This review concerns the HicA toxin of a *Bradyrhizobium* toxin-antitoxin system.

Target sequence (possibly one domain of the protein): MHKQKKPAAELEEIVKQRIGAGDFKVTVHRNPETGWHATIYGRQPAEVHRCQIMAETVVAELCQHYDLAD

Starting nanobody (VHH), numbered sequentially along the chain shown: QVQLQESGGGLVQAGGSLRLSCAVSGSISSLLFLDWYRQAPGKQRELVASLESSGTAFYADSVKGRFTITRDNAKNTVYLQMNSLKPEDTAVYYCHAVRLSVRRPGGFLQYWGQGTQVTVSS

The complexes described here, and the verdicts on how well each design binds, all come from a structure prediction model; nothing was measured in the laboratory.

The first variant, Gln110→His, was predicted to bind better than the starting design and became the running best. Position 110 is in CDR3, where the glutamine side chain hydrogen-bonded to the backbone of the target's Ile19, at the end of a helix. The histidine made the same kind of bond to the same place. Elsewhere, the binder's Tyr37 gained a hydrogen bond to the target's Arg50, while Glu46 lost one to Gln44 and the backbone of Gly106 lost one to Arg18. This mixed exchange does not clearly explain the gain. Histidine's aromatic ring may suit the site better than glutamine's flexible chain, but that is only an inference.

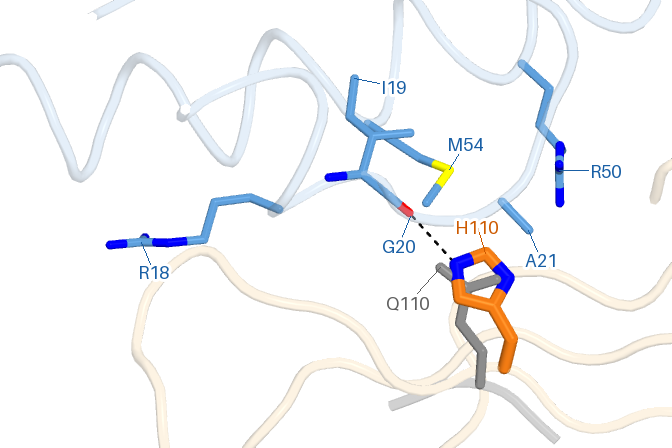
Gln110→His in close-up, with the old side chain in gray, the new one in orange, and the target's Arg18, Ile19, Gly20, Ala21, Arg50 and Met54 in blue. Dashes in these pictures mark polar contacts in a single prediction; the text counts only contacts that most of the models share.

Gly107→His, built on the histidine at 110, was also predicted to improve binding, and it was carried forward. Glycine 107, in CDR3, has no side chain and made only slight contact with the target's Arg18. The new histidine both hydrogen-bonded to Arg18 and packed against it. The backbone bond from Gly106 to Arg18 also returned, while Arg104 of the binder, which had been near Arg18 with the same positive charge, no longer touched it. A likely reason for the gain is that a polar ring gave Arg18 a partner where there had been almost none.

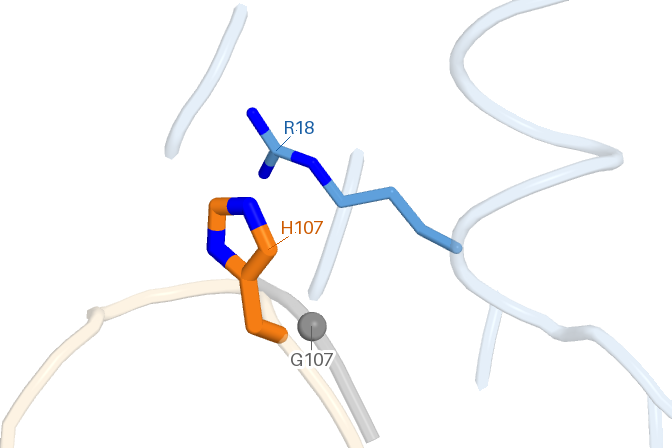
Gly107→His in close-up, beside the target's Arg18.

The next variant kept position 107 but changed its chemistry. His107→Ile was predicted to bind worse than the running best, so the histidine stayed. Isoleucine still packed against the target's Arg18, but it could not hydrogen-bond to it. Nearby, Pro105 of the binder gained packing against the target's Glu61, which did not make up the difference. The comparison suggests that greasy contact alone is a poorer match for a charged arginine than contact combined with a polar group.

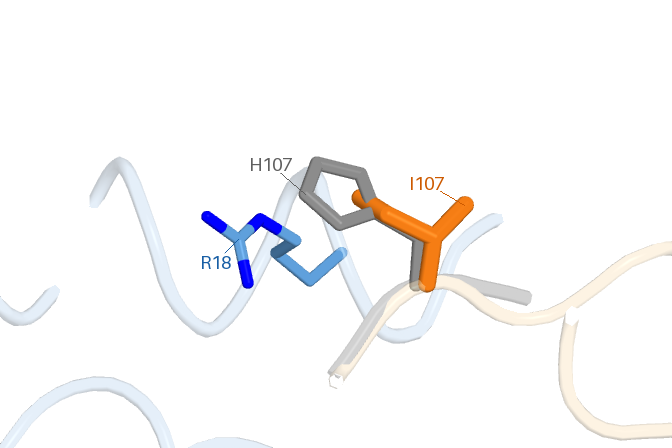
His107→Ile in close-up, beside the target's Arg18.

With Arg99→Lys, predicted binding was about the same as for the running best, and the mutation was not kept. Arginine 99 lies in CDR3 but had no steady contact with the target, and neither did the lysine. Since the positive charge was also preserved, little change would be expected.

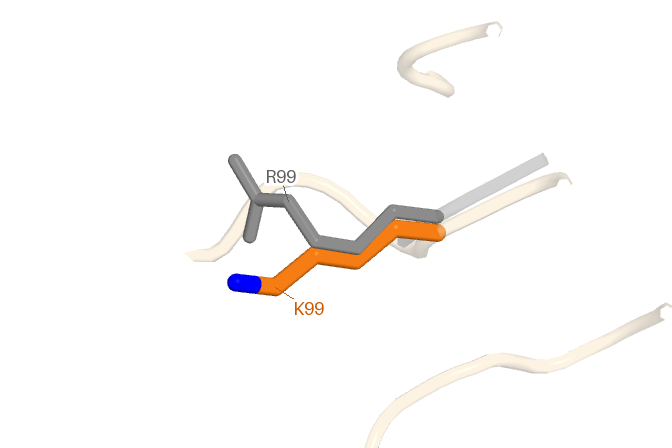
Arg99→Lys in close-up, with no target residue near enough to be drawn.

Gly106→Ser left predicted binding roughly level with the running best, so glycine was retained. The glycine, next to the favorable histidine in CDR3, used its backbone to hydrogen-bond to the target's Arg18. Serine's side chain instead formed hydrogen bonds to Arg18 and Glu61, and it packed against Thr57, Val58 and Glu61 on the neighboring helix. Pro105 also came to rest against Glu61. On paper this is a richer set of contacts, yet it brought no predicted benefit, and the contacts themselves do not show why.

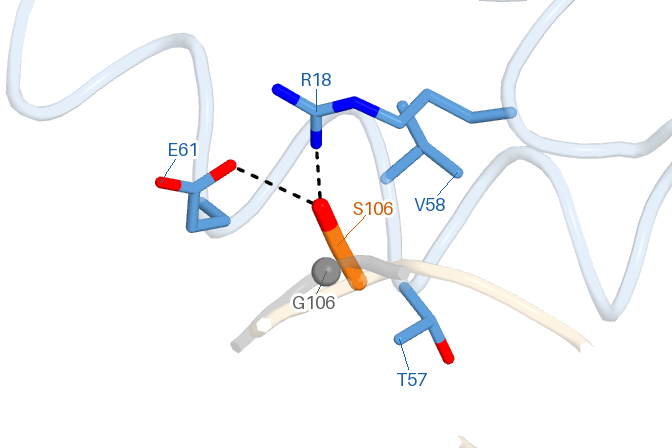
Gly106→Ser in close-up, with the target's Arg18, Thr57, Val58 and Glu61.

Asp35→Ser was predicted to bind about as well as the running best, and aspartate remained in place. Aspartate 35, in CDR1, formed a salt bridge with the target's Arg50, a helix residue. Serine had no steady contact with the target at all. Losing an apparently good pairing of opposite charges therefore cost little in the prediction, which suggests that this salt bridge contributed less than its appearance implied.

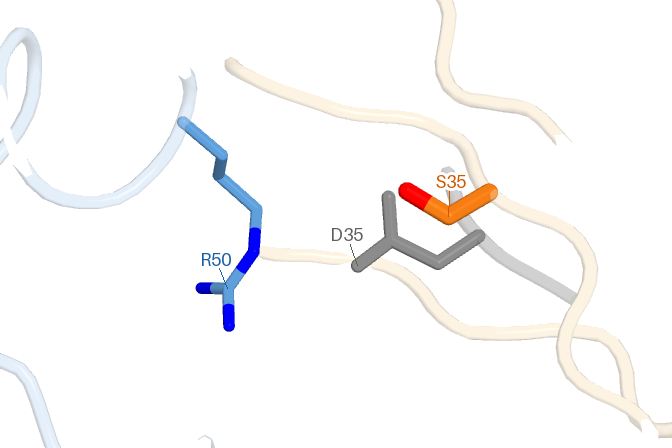
Asp35→Ser in close-up, beside the target's Arg50.

Ser29→Gly made no clear difference to predicted binding, and the running best was unchanged. Serine 29 belongs to CDR1 but had no steady contact with the target, and glycine had none either. A small residue replaced another small one away from the interface, which fits the flat result.

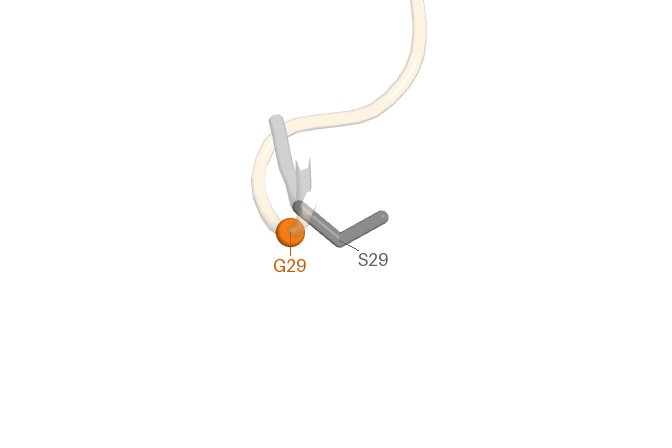
Ser29→Gly in close-up, with no target residue near enough to be drawn.

Phe33→Tyr, also in CDR1, came out on a par with the running best, and phenylalanine was kept. Phenylalanine 33 packed against the target's Arg50, Ile53 and Met54, which lie along one helix. Tyrosine kept the packing on Arg50 and Met54 but lost Ile53. Because it is also a large aromatic residue, it probably preserved most of what the position offered, and its added hydroxyl group brought no listed hydrogen bond.

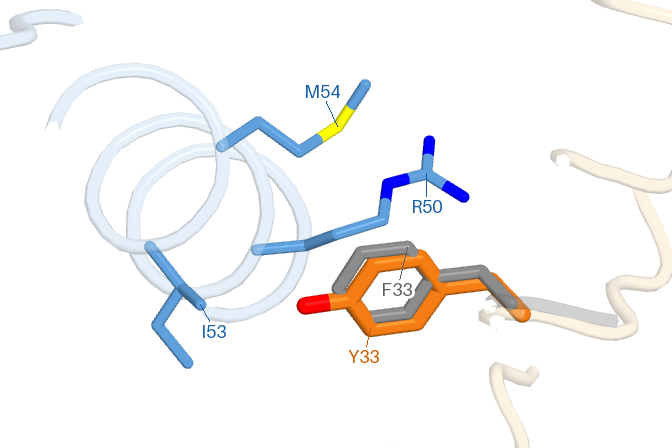
Phe33→Tyr in close-up, with the target's Arg50, Ile53 and Met54.

At the same position, Phe33→Gln was predicted to bind far more weakly than the running best and was dropped. The glutamine side chain hydrogen-bonded to the backbone of the target's Arg50 and still packed on that residue, but contact with Ile53 and Met54 was gone. Pro105 gained packing on Glu61, without rescuing the design. The new hydrogen bond was apparently no substitute for a greasy aromatic ring against this part of the helix.

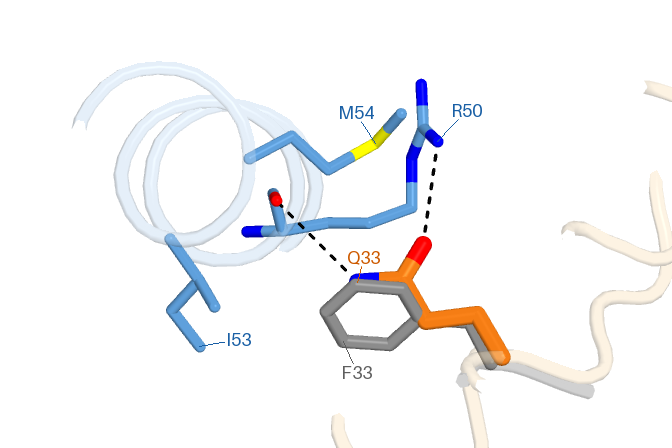
Phe33→Gln in close-up, with the target's Arg50, Ile53 and Met54.

Phe58→Glu was predicted to bind more tightly than the running best and was carried forward, joining the histidines at 107 and 110. Position 58 is in CDR2, where phenylalanine packed against the target's Ala46 and His49. Glutamate packed against the same two residues, so the contacts do not account for the improvement. One possibility is that a negatively charged side chain suits the surroundings of His49, which can carry a positive charge, better than a greasy ring does. No salt bridge was seen, however, so this remains tentative.

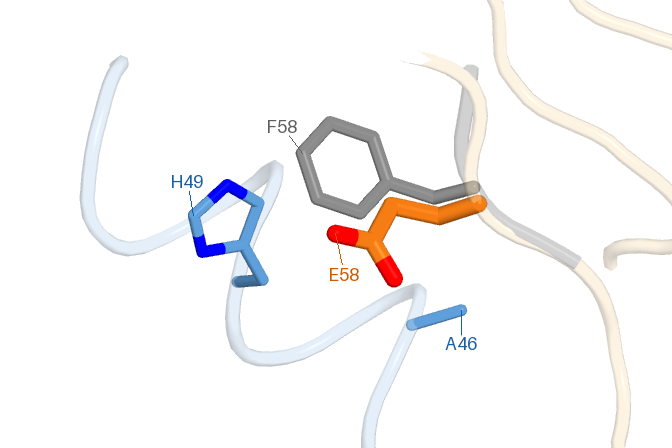
Phe58→Glu in close-up, with the target's Ala46 and His49.

Val98→Asp was predicted to impair binding relative to the running best, and valine stayed. Valine 98, in CDR3, made only slight contact with the target's Arg50 and Met54. Aspartate formed a salt bridge with Arg50 and packed on Met54, while the binder's Leu100 gained packing on Thr57. Despite these apparent gains, the design fared worse. A charged group beside the greasy Met54 may carry a cost that the salt bridge does not repay.

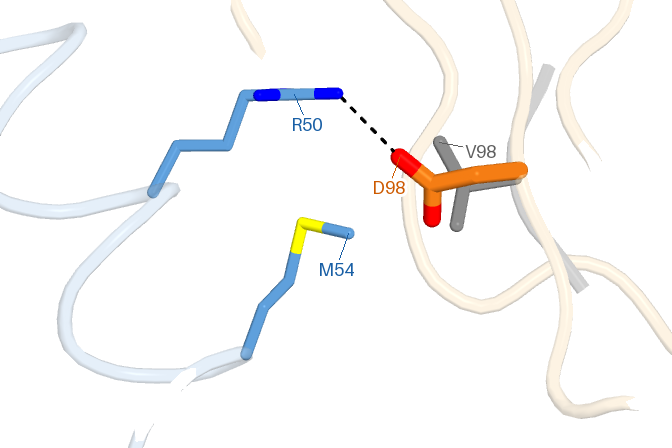
Val98→Asp in close-up, with the target's Arg50 and Met54.

Tyr59→Ile gave predicted binding close to that of the running best, and tyrosine was retained. This CDR2 residue made only marginal contact with the target's Ala46, and so did isoleucine. With so little contact before or after, the exchange of an aromatic residue for a smaller greasy one had little to act on.

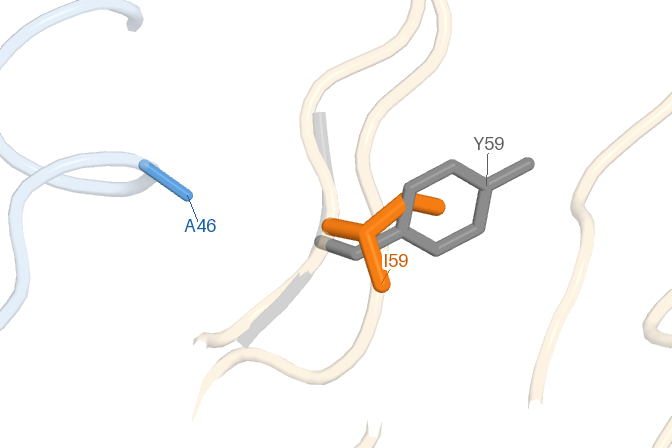
Tyr59→Ile in close-up, beside the target's Ala46.

For His96→Tyr, predicted binding was stronger than for the running best, and tyrosine was carried forward. Histidine 96, in CDR3, had hydrogen-bonded to the target's Arg50 in the starting design, but by this stage it made only slight contact with Arg50 and Ala21. Tyrosine packed against Ala21, which sits in a loop. At the same time, the side chain of His110 switched its hydrogen bond from the backbone of Ile19 to that of neighboring Arg18. The larger aromatic ring probably helped by covering small, greasy Ala21 more fully.

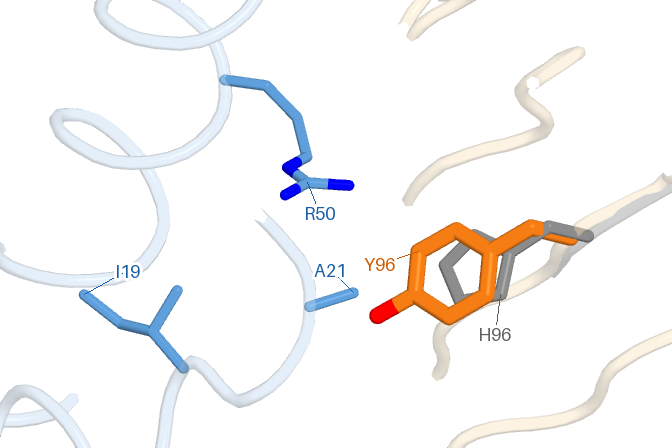
His96→Tyr in close-up, with the target's Ile19, Ala21 and Arg50.

Phe33→Glu was predicted to bind much worse than the running best, and phenylalanine was kept. The model could not settle on a reliable placement for this variant, so there are no new contacts to interpret. What was put at risk is clear: the phenylalanine's packing on the target's Arg50, Ile53 and Met54. Glutamate's negative charge might have been expected to attract Arg50, but it is poorly suited to replace a greasy ring beside Ile53 and Met54, which is a plausible reason for the large loss.

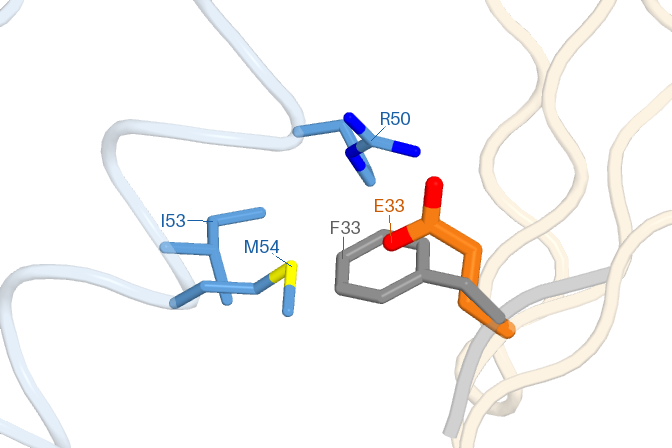
Phe33→Glu in close-up, laid onto the earlier design's pose, with the target's Arg50, Ile53 and Met54.

Asp35→Arg also brought a large predicted loss against the running best, and aspartate stayed. Here too, the model gave no dependable complex from which to read contacts. Aspartate 35 had held its salt bridge with the target's Arg50, and the mutation put a large positive side chain where a negative one had been. Repulsion between like charges is the likely problem, possibly made worse by the added bulk.

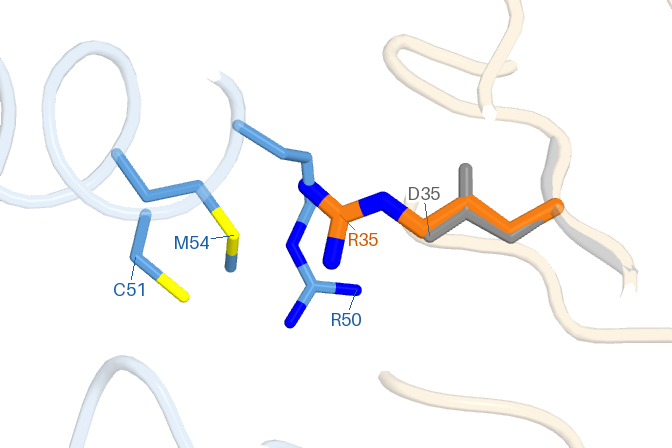
Asp35→Arg in close-up, laid onto the earlier design's pose, with the target's Arg50, Cys51 and Met54.

Tyr96→Gln was predicted to bind more weakly than the running best, so tyrosine remained. Glutamine gave up the packing on the target's Ala21 and hydrogen-bonded to Arg50 instead. Other contacts shifted as well: Asp35 packed on Arg50, Glu52 packed on Ile53, and His110 returned to the backbone of Ile19. Meanwhile, Tyr37 lost its hydrogen bonds to Glu47 and Arg50, and Val98 lost its packing on Met54. With so many changes, no single contact can be blamed, but the result is consistent with an aromatic residue being worth more here than another polar link to Arg50.

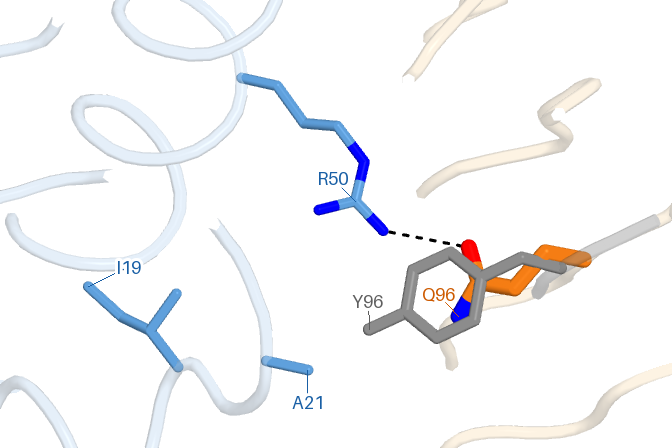
Tyr96→Gln in close-up, with the target's Ile19, Ala21 and Arg50.

The overall best design was therefore the one carrying Gln110→His + Gly107→His + Phe58→Glu + His96→Tyr, and it was predicted to bind far better than the starting nanobody.

Final nanobody sequence: QVQLQESGGGLVQAGGSLRLSCAVSGSISSLLFLDWYRQAPGKQRELVASLESSGTAEYADSVKGRFTITRDNAKNTVYLQMNSLKPEDTAVYYCYAVRLSVRRPGHFLHYWGQGTQVTVSS

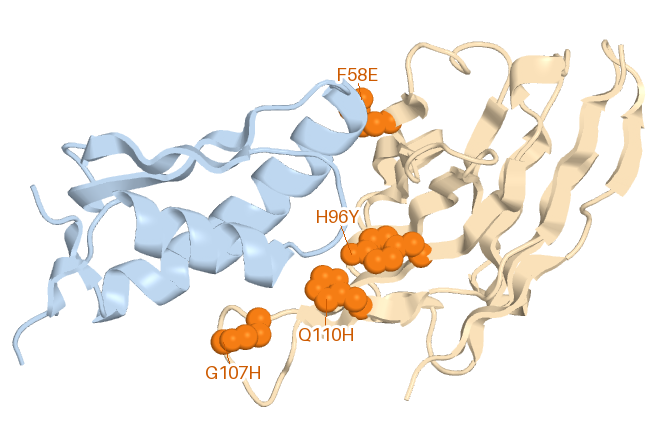
The whole final complex, with the target in pale blue, the binder in pale orange, and the side chains that differ from the starting design as orange spheres.

Taken together, the predictions favor a binder that meets this target with aromatic and greasy side chains at the center and well-placed polar groups around Arg18. Position 33 is the clearest requirement. It needs a large aromatic residue against Arg50, Ile53 and Met54; phenylalanine and tyrosine served about equally, while glutamine and glutamate were both very costly. Position 96 also favored an aromatic residue, with tyrosine against Ala21 predicted to be better than either histidine or glutamine. Position 98 is best left greasy near Met54, at least in preference to aspartate.

Around Arg18, histidine at 107 was favored over both glycine and isoleucine, which points to a side chain that can pack and hydrogen-bond at once. Histidine at 110 was favored over glutamine, and glutamate at 58 over phenylalanine, but in both cases the contacts leave the reason open.

Arg50 calls for restraint. A positive charge facing it from position 35 should be avoided, yet the aspartate there could become serine at little predicted cost, and new polar or charged links to Arg50 from positions 33, 96 and 98 came with weaker predicted binding. An added bond to this arginine does not appear to be worth the loss of a well-packed greasy or aromatic side chain. Positions 29, 59, 99 and 106 tolerated the single changes tried, so they appear to offer room for adjustment rather than an obvious route to stronger predicted binding.